# Editing a minibinder against a DUF3000 domain-containing protein

The target is a DUF3000 domain-containing protein from Nanchangia anserum.

Target sequence: MSTLHPPQAFVEALESLRTLRLPPRVSVEEIEAPAHLAPYSAAMRFDSADSQALRPASAFLVVLHHPAYQAGWNGTMRLVAHVHAEVEPEMVADPCLGQVAWQWLHSALNRAGAGYHSAAGTSTAVHSQSFGDLRLRGEQTEIELRASWTPNTSELTPHAHAIAQLLAFLAGIADPAEALGA

Starting binder: MTRYYTIFPMDKNGNEFLVYLTIDYDEDTGKYKVKAEIEKYNGSDDDELSDALEAFLDLIEDIDGEEFDEDEFEKLLDIIDILRMYFVLFN

The two are predicted to dock like this:
């Protein structure tokens, strides 16, 4: 993957991430990027590792770079996020919870000043009801967002910050105005 | 157990769909019954769907009303996951 002289755009992207500042009780660690997605890649995992988190939530962010223009990205750099969280049952009252998760991502990116385009992916809301043998589990609502987008520049700090803020919001650590600018 | 999925796929061309998926496990037969409903939520009638979105929607249409034993259902989940991964990565 990596060479002695990776492309300047990728170097700039990785250097920008060194200045990432996290919300309280959100941690980040570098992890191995999935193989064979692009010539240059990096990945990170965000966790709400604090026992004061109200709900389980996790996020991954992958940075992909190909020096040659990629039509599927409308660019040479792509960000891929996978966000999973349990949400309050009262959020189930919104019939478009999956669409709301997309709106949360867009709001987080915009609030962080993370210019982007060509967003794509799936937002999934899962409502589980236990009947019969499983009724002791009750009701549970989860969201899963698998999204990709192309950053307007190699300055990736705002994008990573947006994901960290979104995670904090979903975990119940930060209120909506603080995380999403509502 | 019954699981209700609301899936909101969006491709880079601005096509947005709303997919309702209900998966109901019948303990008596050991089979999963799938019901699916697809609604176009946004996008121009003239906009082409990305190949990945089209493949995803085609799968959803194919499984509507189908029943799966446990082995078949696990394979279905794997295929859906692969299509969602492909959709995110290569759209």
């Amino acid at each position: 993957m990596s060479t002695l002289h990776p492309p300047q755009a990728f170097v700039e992207a990785l250097e920008s991430l060194r200045t990432l500042r996290l919300p309280p009780r959100v941690s980040v660690e570098e992890i191995e990027a999935p193989a064979h997605l692009a010539p240059y890649s990096a990945a990170m995992r965000f966790d709400s590792a604090d026992s004061q988190a109200l709900r389980p939530a996790s996020a991954f962010l992958v940075v992909l770079h190909h020096p040659a223009y990629q039509a599927g990205w409308n660019g040479t750099m792509r960000l891929v996020a996978h966000v999973h969280a349990e949400v309050e049952p009262e959020m189930v009252a919104d019939p478009c919870l999956g669409q709301v998760a997309w709106q949360w991502l867009h709001s987080a990116l915009n609030r962080a000043g993370a210019g982007y385009h060509s967003a794509a992916g799936t937002s999934t809301a899962v409502h589980s009801q236990s009947f019969g043998d499983l009724r002791l589990r009750g009701e549970q609502t989860e969201i899963e967002l698998r999204a990709s987008w192309t950053p307007n520049t190699s300055e990736l700090t705002p994008h990573a910050h947006a994901i960290a803020q979104l995670l904090a919001f979903l975990a119940g650590i930060a209120d909506p105005a603080e995380a999403l600018g509502a | 157990m019954t699981r209700y999925y609301t899936i909101f796929p969006m491709d880079k061309n601005g096509n947005e769909f709303l997919v309702y998926l209900t998966i109901d496990y019948d303990e008596d037969t050991g089979k999963y019954k799938v019901k699916a409903e697809i609604e176009k939520y946004n996008g121009s009638d003239d906009d082409e769907l990305s190949d990945a979105l089209e493949a995803f929607l085609d799968l959803i249409e194919d499984i509507d009303g189908e029943e799966f034993d446990e082995d078949e259902f696990e394979k279905l989940l794997d295929i859906i996951d692969i299509l969602r991964m492909y959709f995110v990565l290569f759209n």

All structures and binding effects here are computed from modelled interfaces, not measured.

## Y to I at position 4, I to A at 7, D to N at 81

Consider this triple edit, which is predicted to worsen binding sharply, leaving no reliable pose. In the starting design, our baseline, binder Y4 packs against target H127 and Q129, binder I7 against target T124, and binder D81 forms a salt bridge with target R146. Smaller strand residues and a neutralized charge could each hurt.

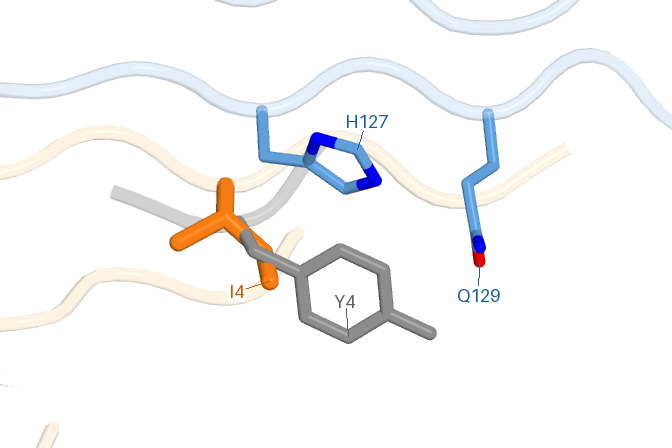
Y to I at position 4, overlaid on the baseline pose near target H127 and Q129, with the old side chain gray, the new orange and target residues blue. The close-ups each come from a single predicted structure, whose polar contacts are dashed; the text counts only contacts that most of the models share.

## M to F at position 10

Swapped into the baseline, this edit greatly impairs predicted binding. M10, on the binder's first strand, packs against target W102 and A119. A rigid ring may fit less easily here than flexible methionine, but the mutant gives no trustworthy pose to check.

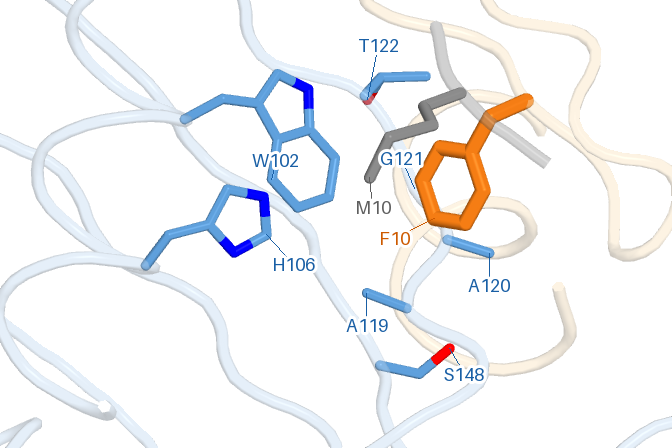
M to F at position 10, overlaid on the baseline pose near target W102 and A119.

## R to Q at position 3, F to L at 8

Modelled engagement of the target by this mutant wanes steeply, and its placement becomes uncertain. Binder R3 only grazes the target, whereas F8 lies against target G98, Q99 and W102. Losing that broad ring seems the likelier cause.

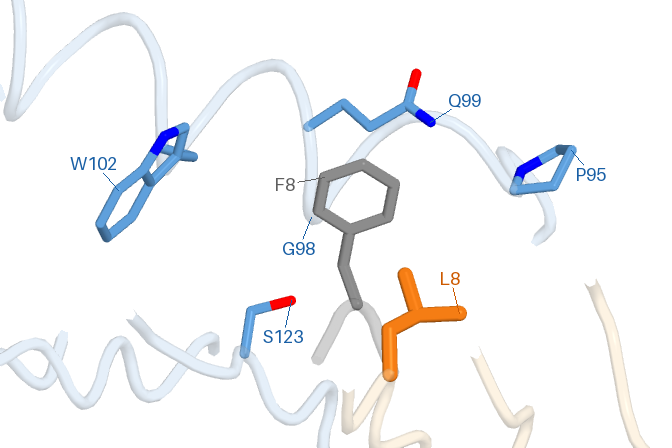
F to L at position 8, near target G98, Q99 and W102.

## F to Y at position 8, M to F at 10

Consider this pair, which is predicted to improve binding and becomes the baseline. Binder Y8 keeps the old ring's packing and adds target S123, though a backbone hydrogen bond to W102 goes. Binder F10 retains target W102 and A119 and spreads onto A120 and G121, plausibly because such small residues leave room for a ring. Since F10 alone fares badly, it appears to depend on Y8, which is never tried alone.

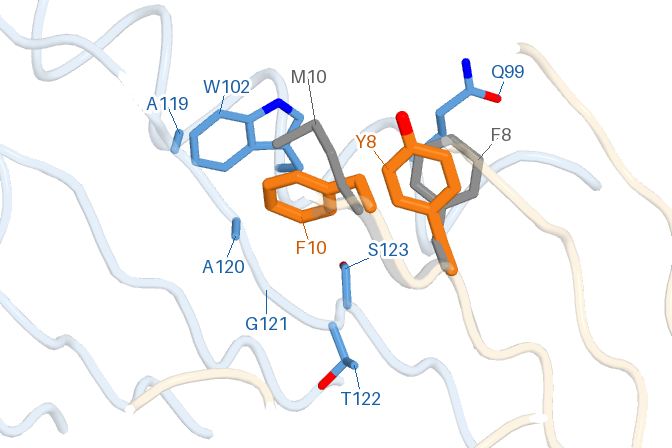
F to Y at position 8 and M to F at 10, near target Q99, W102 and A119 to S123.

## T to I at position 2

In the baseline, this swap severely impairs computed binding, and no dependable pose emerges. Binder T2 pairs with target Q129 through the backbone. Isoleucine could do the same, so the contacts do not explain the loss.

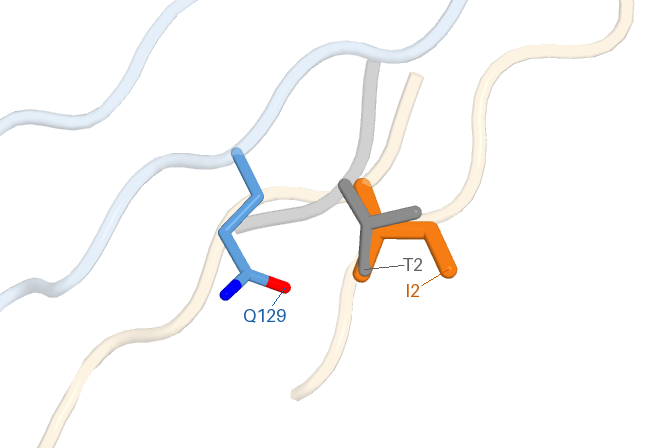
T to I at position 2, overlaid on the baseline pose near target Q129.

## D to S at position 81

Predicted engagement by this mutant falls steeply, with no settled pose. D81, on the binder's second helix, forms a salt bridge with target R146. Serine is short and neutral, so this lone edit suggests that the charge pair matters.

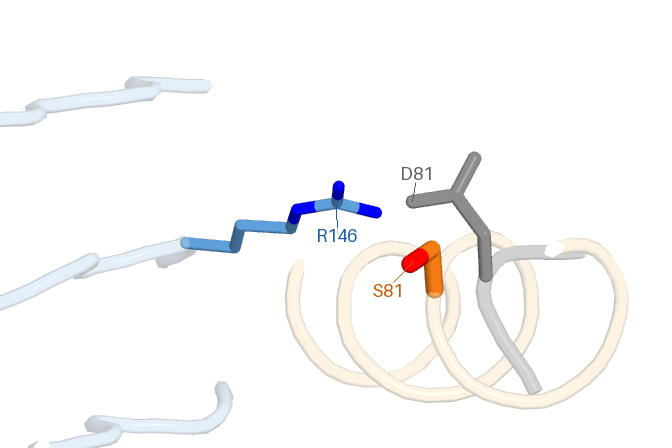
D to S at position 81, overlaid on the baseline pose near target R146.

## M to G at position 1, D to T at 11, F to L at 73

Consider these edits, which are expected to worsen binding greatly and leave the pose unresolved. Binder M1 and D11 merely brush the target, and F73 has no lasting contact with it, so the interface offers little explanation.

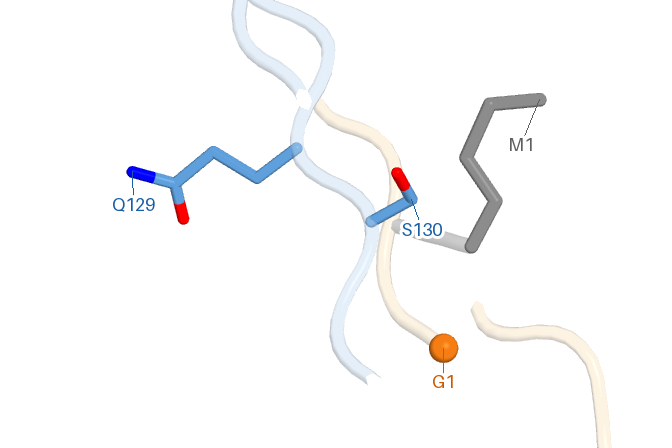
M to G at position 1, overlaid on the baseline pose near target Q129 and S130.

## D to E at position 24

Introduced into the baseline, this edit boosts predicted binding and is carried forward. Neither acid, on the binder's second strand, touches the target steadily, and binder V88 even loses its packing on target S148. The contacts leave the gain unexplained.

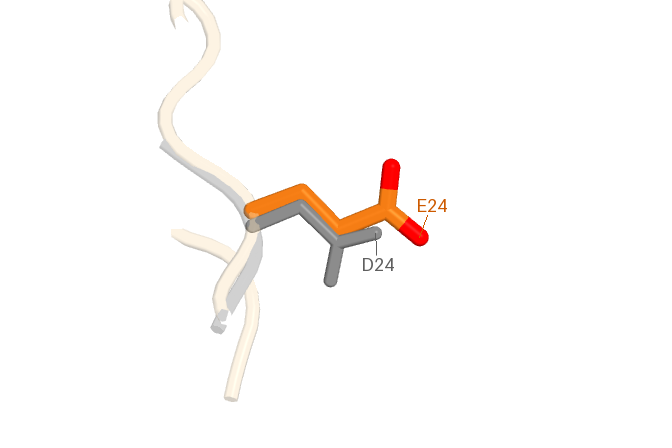
D to E at position 24, with no target residue close enough to draw.

## Y to V at position 5, F to W at 10, F to L at 87

Modelled engagement by this mutant drops sharply, without a credible pose. Binder Y5 packs on target V126, while binder F10 and F87 both cover target G121 and T122. Tryptophan may crowd that patch, and valine and leucine may cover too little.

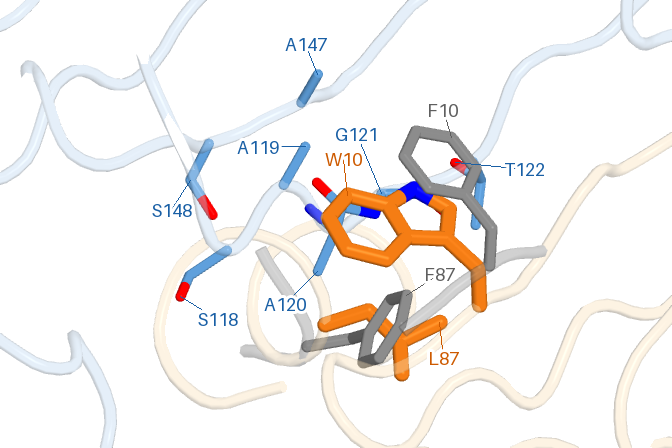
F to W at position 10 and F to L at 87, overlaid on the baseline pose near target S118 to T122.

## Y to Q at position 4, F to M at 10, D to E at 81

Consider this combination, which is predicted to weaken binding greatly. Binder Q4 keeps its backbone bond to target H127 but loses the ring's packing on H127 and Q129. Binder M10 gives up packing on target A120 to T122. Binder E81 preserves the salt bridge to target R146 but not the backbone hydrogen bond. Any of these losses could contribute.

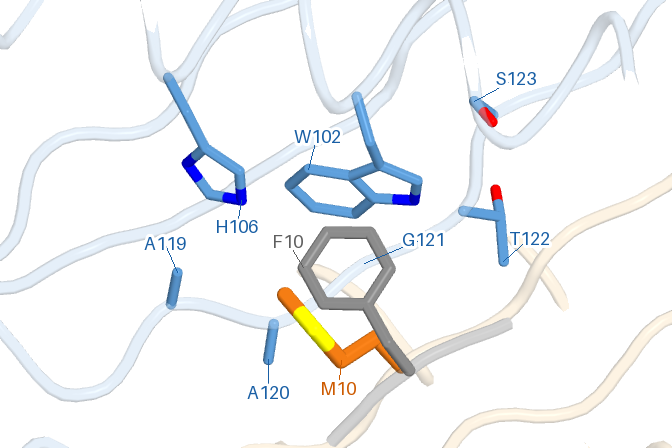
F to M at position 10, near target W102 and A119 to T122.

## R to E at position 84, F to M at 87

Placed in the baseline, these edits badly impair computed binding, and the pose is no longer convincing. Binder R84 hydrogen-bonds to target T122 and T124 and forms a salt bridge with E144. Reversing its charge probably repels E144, while methionine removes the binder's ring over target G121 and T122.

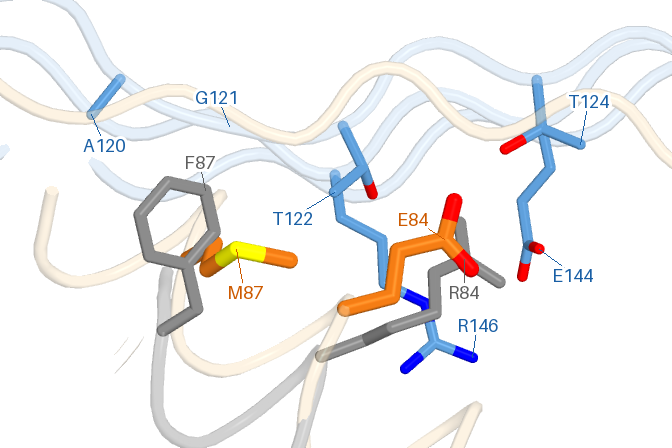
R to E at position 84 and F to M at 87, overlaid on the baseline pose near target G121, T122, T124 and E144.

## T to I at position 6, Y to N at 8, D to N at 11

Predicted engagement by this mutant declines steeply, with no clear pose. Binder T6 rests on target G98, and D11 is peripheral. Small, polar asparagine probably cannot replace binder Y8 against target G98, Q99 and W102, though that edit is not isolated.

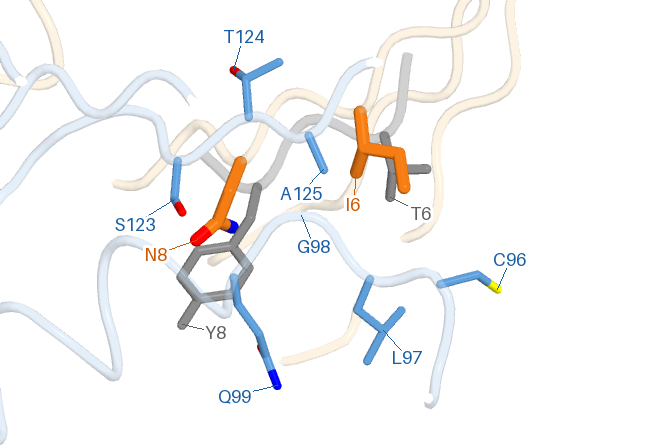
Y to N at position 8 and T to I at 6, overlaid on the baseline pose near target G98, Q99 and S123 to A125.

## T to I at position 2, R to K at 84, M to E at 85

Consider this trio, which improves predicted binding and becomes the baseline. Binder I2 keeps its backbone pairing and adds packing on target F131. Binder K84 retains the bonds to target E144 and T124, trades a hydrogen bond to T122 for packing, and avoids arginine's close like-charge approach to target R146. Binder E85 forms a salt bridge with R146, where methionine only packed.

Elsewhere, binder T6 gains a hydrogen bond to target G98, and binder L18 and V88 pack on target Q99 and S148, respectively. Since I2 alone fares badly, better charge matching is a plausible explanation, though no single edit can claim the gain.

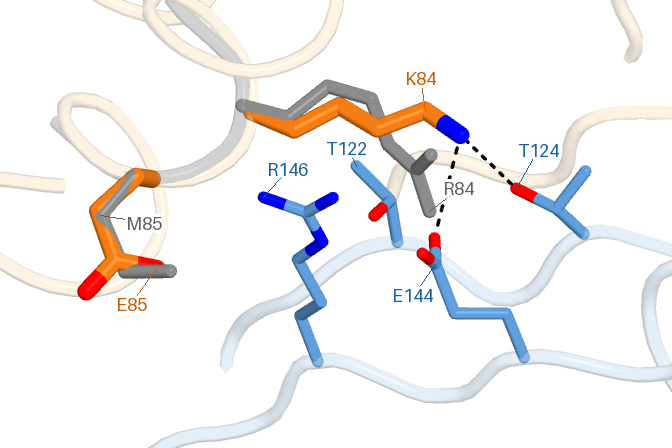
R to K at position 84 and M to E at 85, near target T122, T124, E144 and R146.

## F to Y at position 17

Swapped into the baseline, this edit barely alters predicted binding and is not kept. Neither ring, on the binder's second strand, contacts the target consistently. The recent contacts of binder T6 and L18 loosen without evident cost.

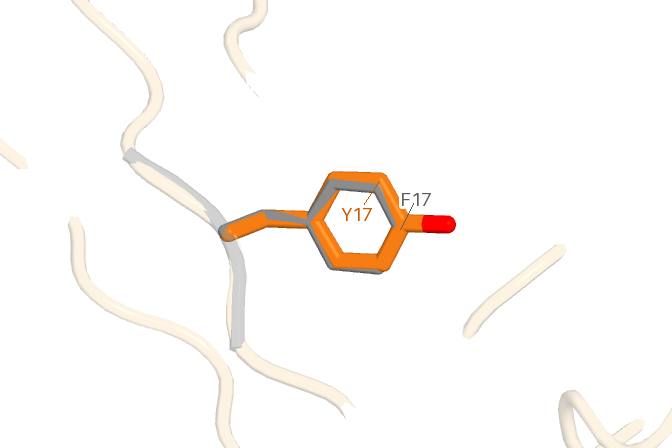
F to Y at position 17, with no target residue close enough to draw.

## L to A at position 18, L to K at 89

Computed engagement by this mutant wanes sharply. Binder A18 cannot reach target Q99, and binder K89 keeps target L37 but loses V80. Binder Y8 also stops packing on target W102 and S123. Because L18's contact lapses harmlessly in the previous mutant, placing a charge against a hydrophobic patch is the stronger suspect.

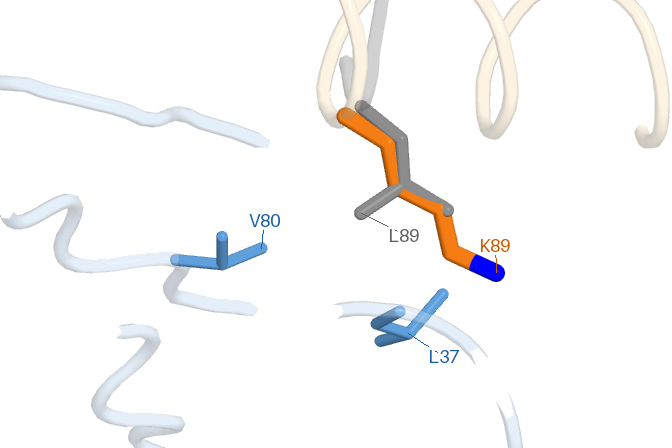
L to K at position 89, near target L37 and V80.

## P to L at position 9, S to D at 44, F to L at 73

Consider these edits, which are predicted to leave binding about the same and are not kept. Binder L9 packs on target T122, which proline only grazes, while positions 44 and 73 stay off the interface. Binder Y41 gains a hydrogen bond to target Q99, but T6, L18 and V88 lose contacts, perhaps offsetting the gains.

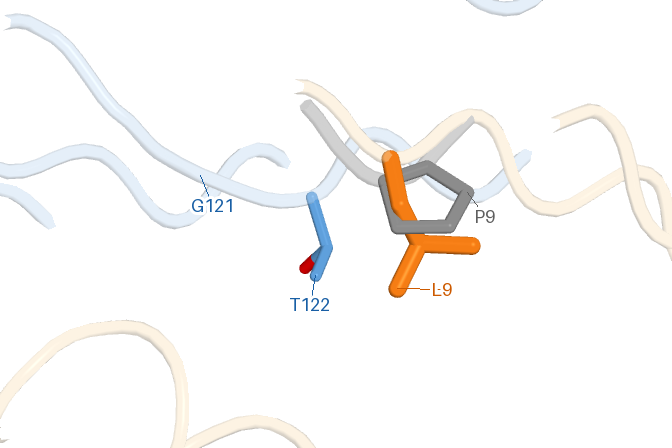
P to L at position 9, near target G121 and T122.

## The resulting design

The best design carries I2, Y8, F10, E24, K84 and E85. It has a confidently modelled interface and is predicted to bind far better than the start.

Final binder: MIRYYTIYPFDKNGNEFLVYLTIEYDEDTGKYKVKAEIEKYNGSDDDELSDALEAFLDLIEDIDGEEFDEDEFEKLLDIIDILKEYFVLFN

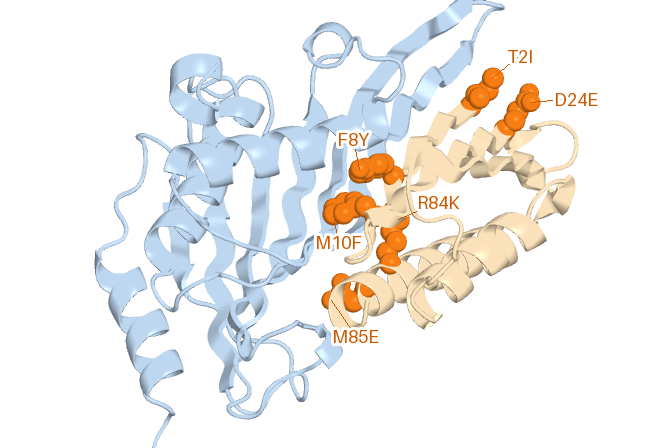
The final complex, with the target pale blue, the binder pale orange and changed side chains as orange spheres.

## What this target wants

The predictions favor a binder strand whose even positions from 2 to 10 pair, backbone to backbone, with target Q129 through G121. They prefer aromatic side chains along it, particularly Y8 and F10 together beside target W102, and Y4 against target H127.

On the binder's second helix, they favor acidic D81 and E85 facing target R146, with positive K84 facing target E144. Hydrophobic F87, V88 and L89 cover target G121 and T122, V80, and L37.

The models argue against serine at binder position 81 and, less directly, against shrinking the interface rings, tryptophan at 10, an acid at 84 or a charge at 89. They also favor judging edits in context, since F10 and I2 each hurt alone yet belong to the best predicted design.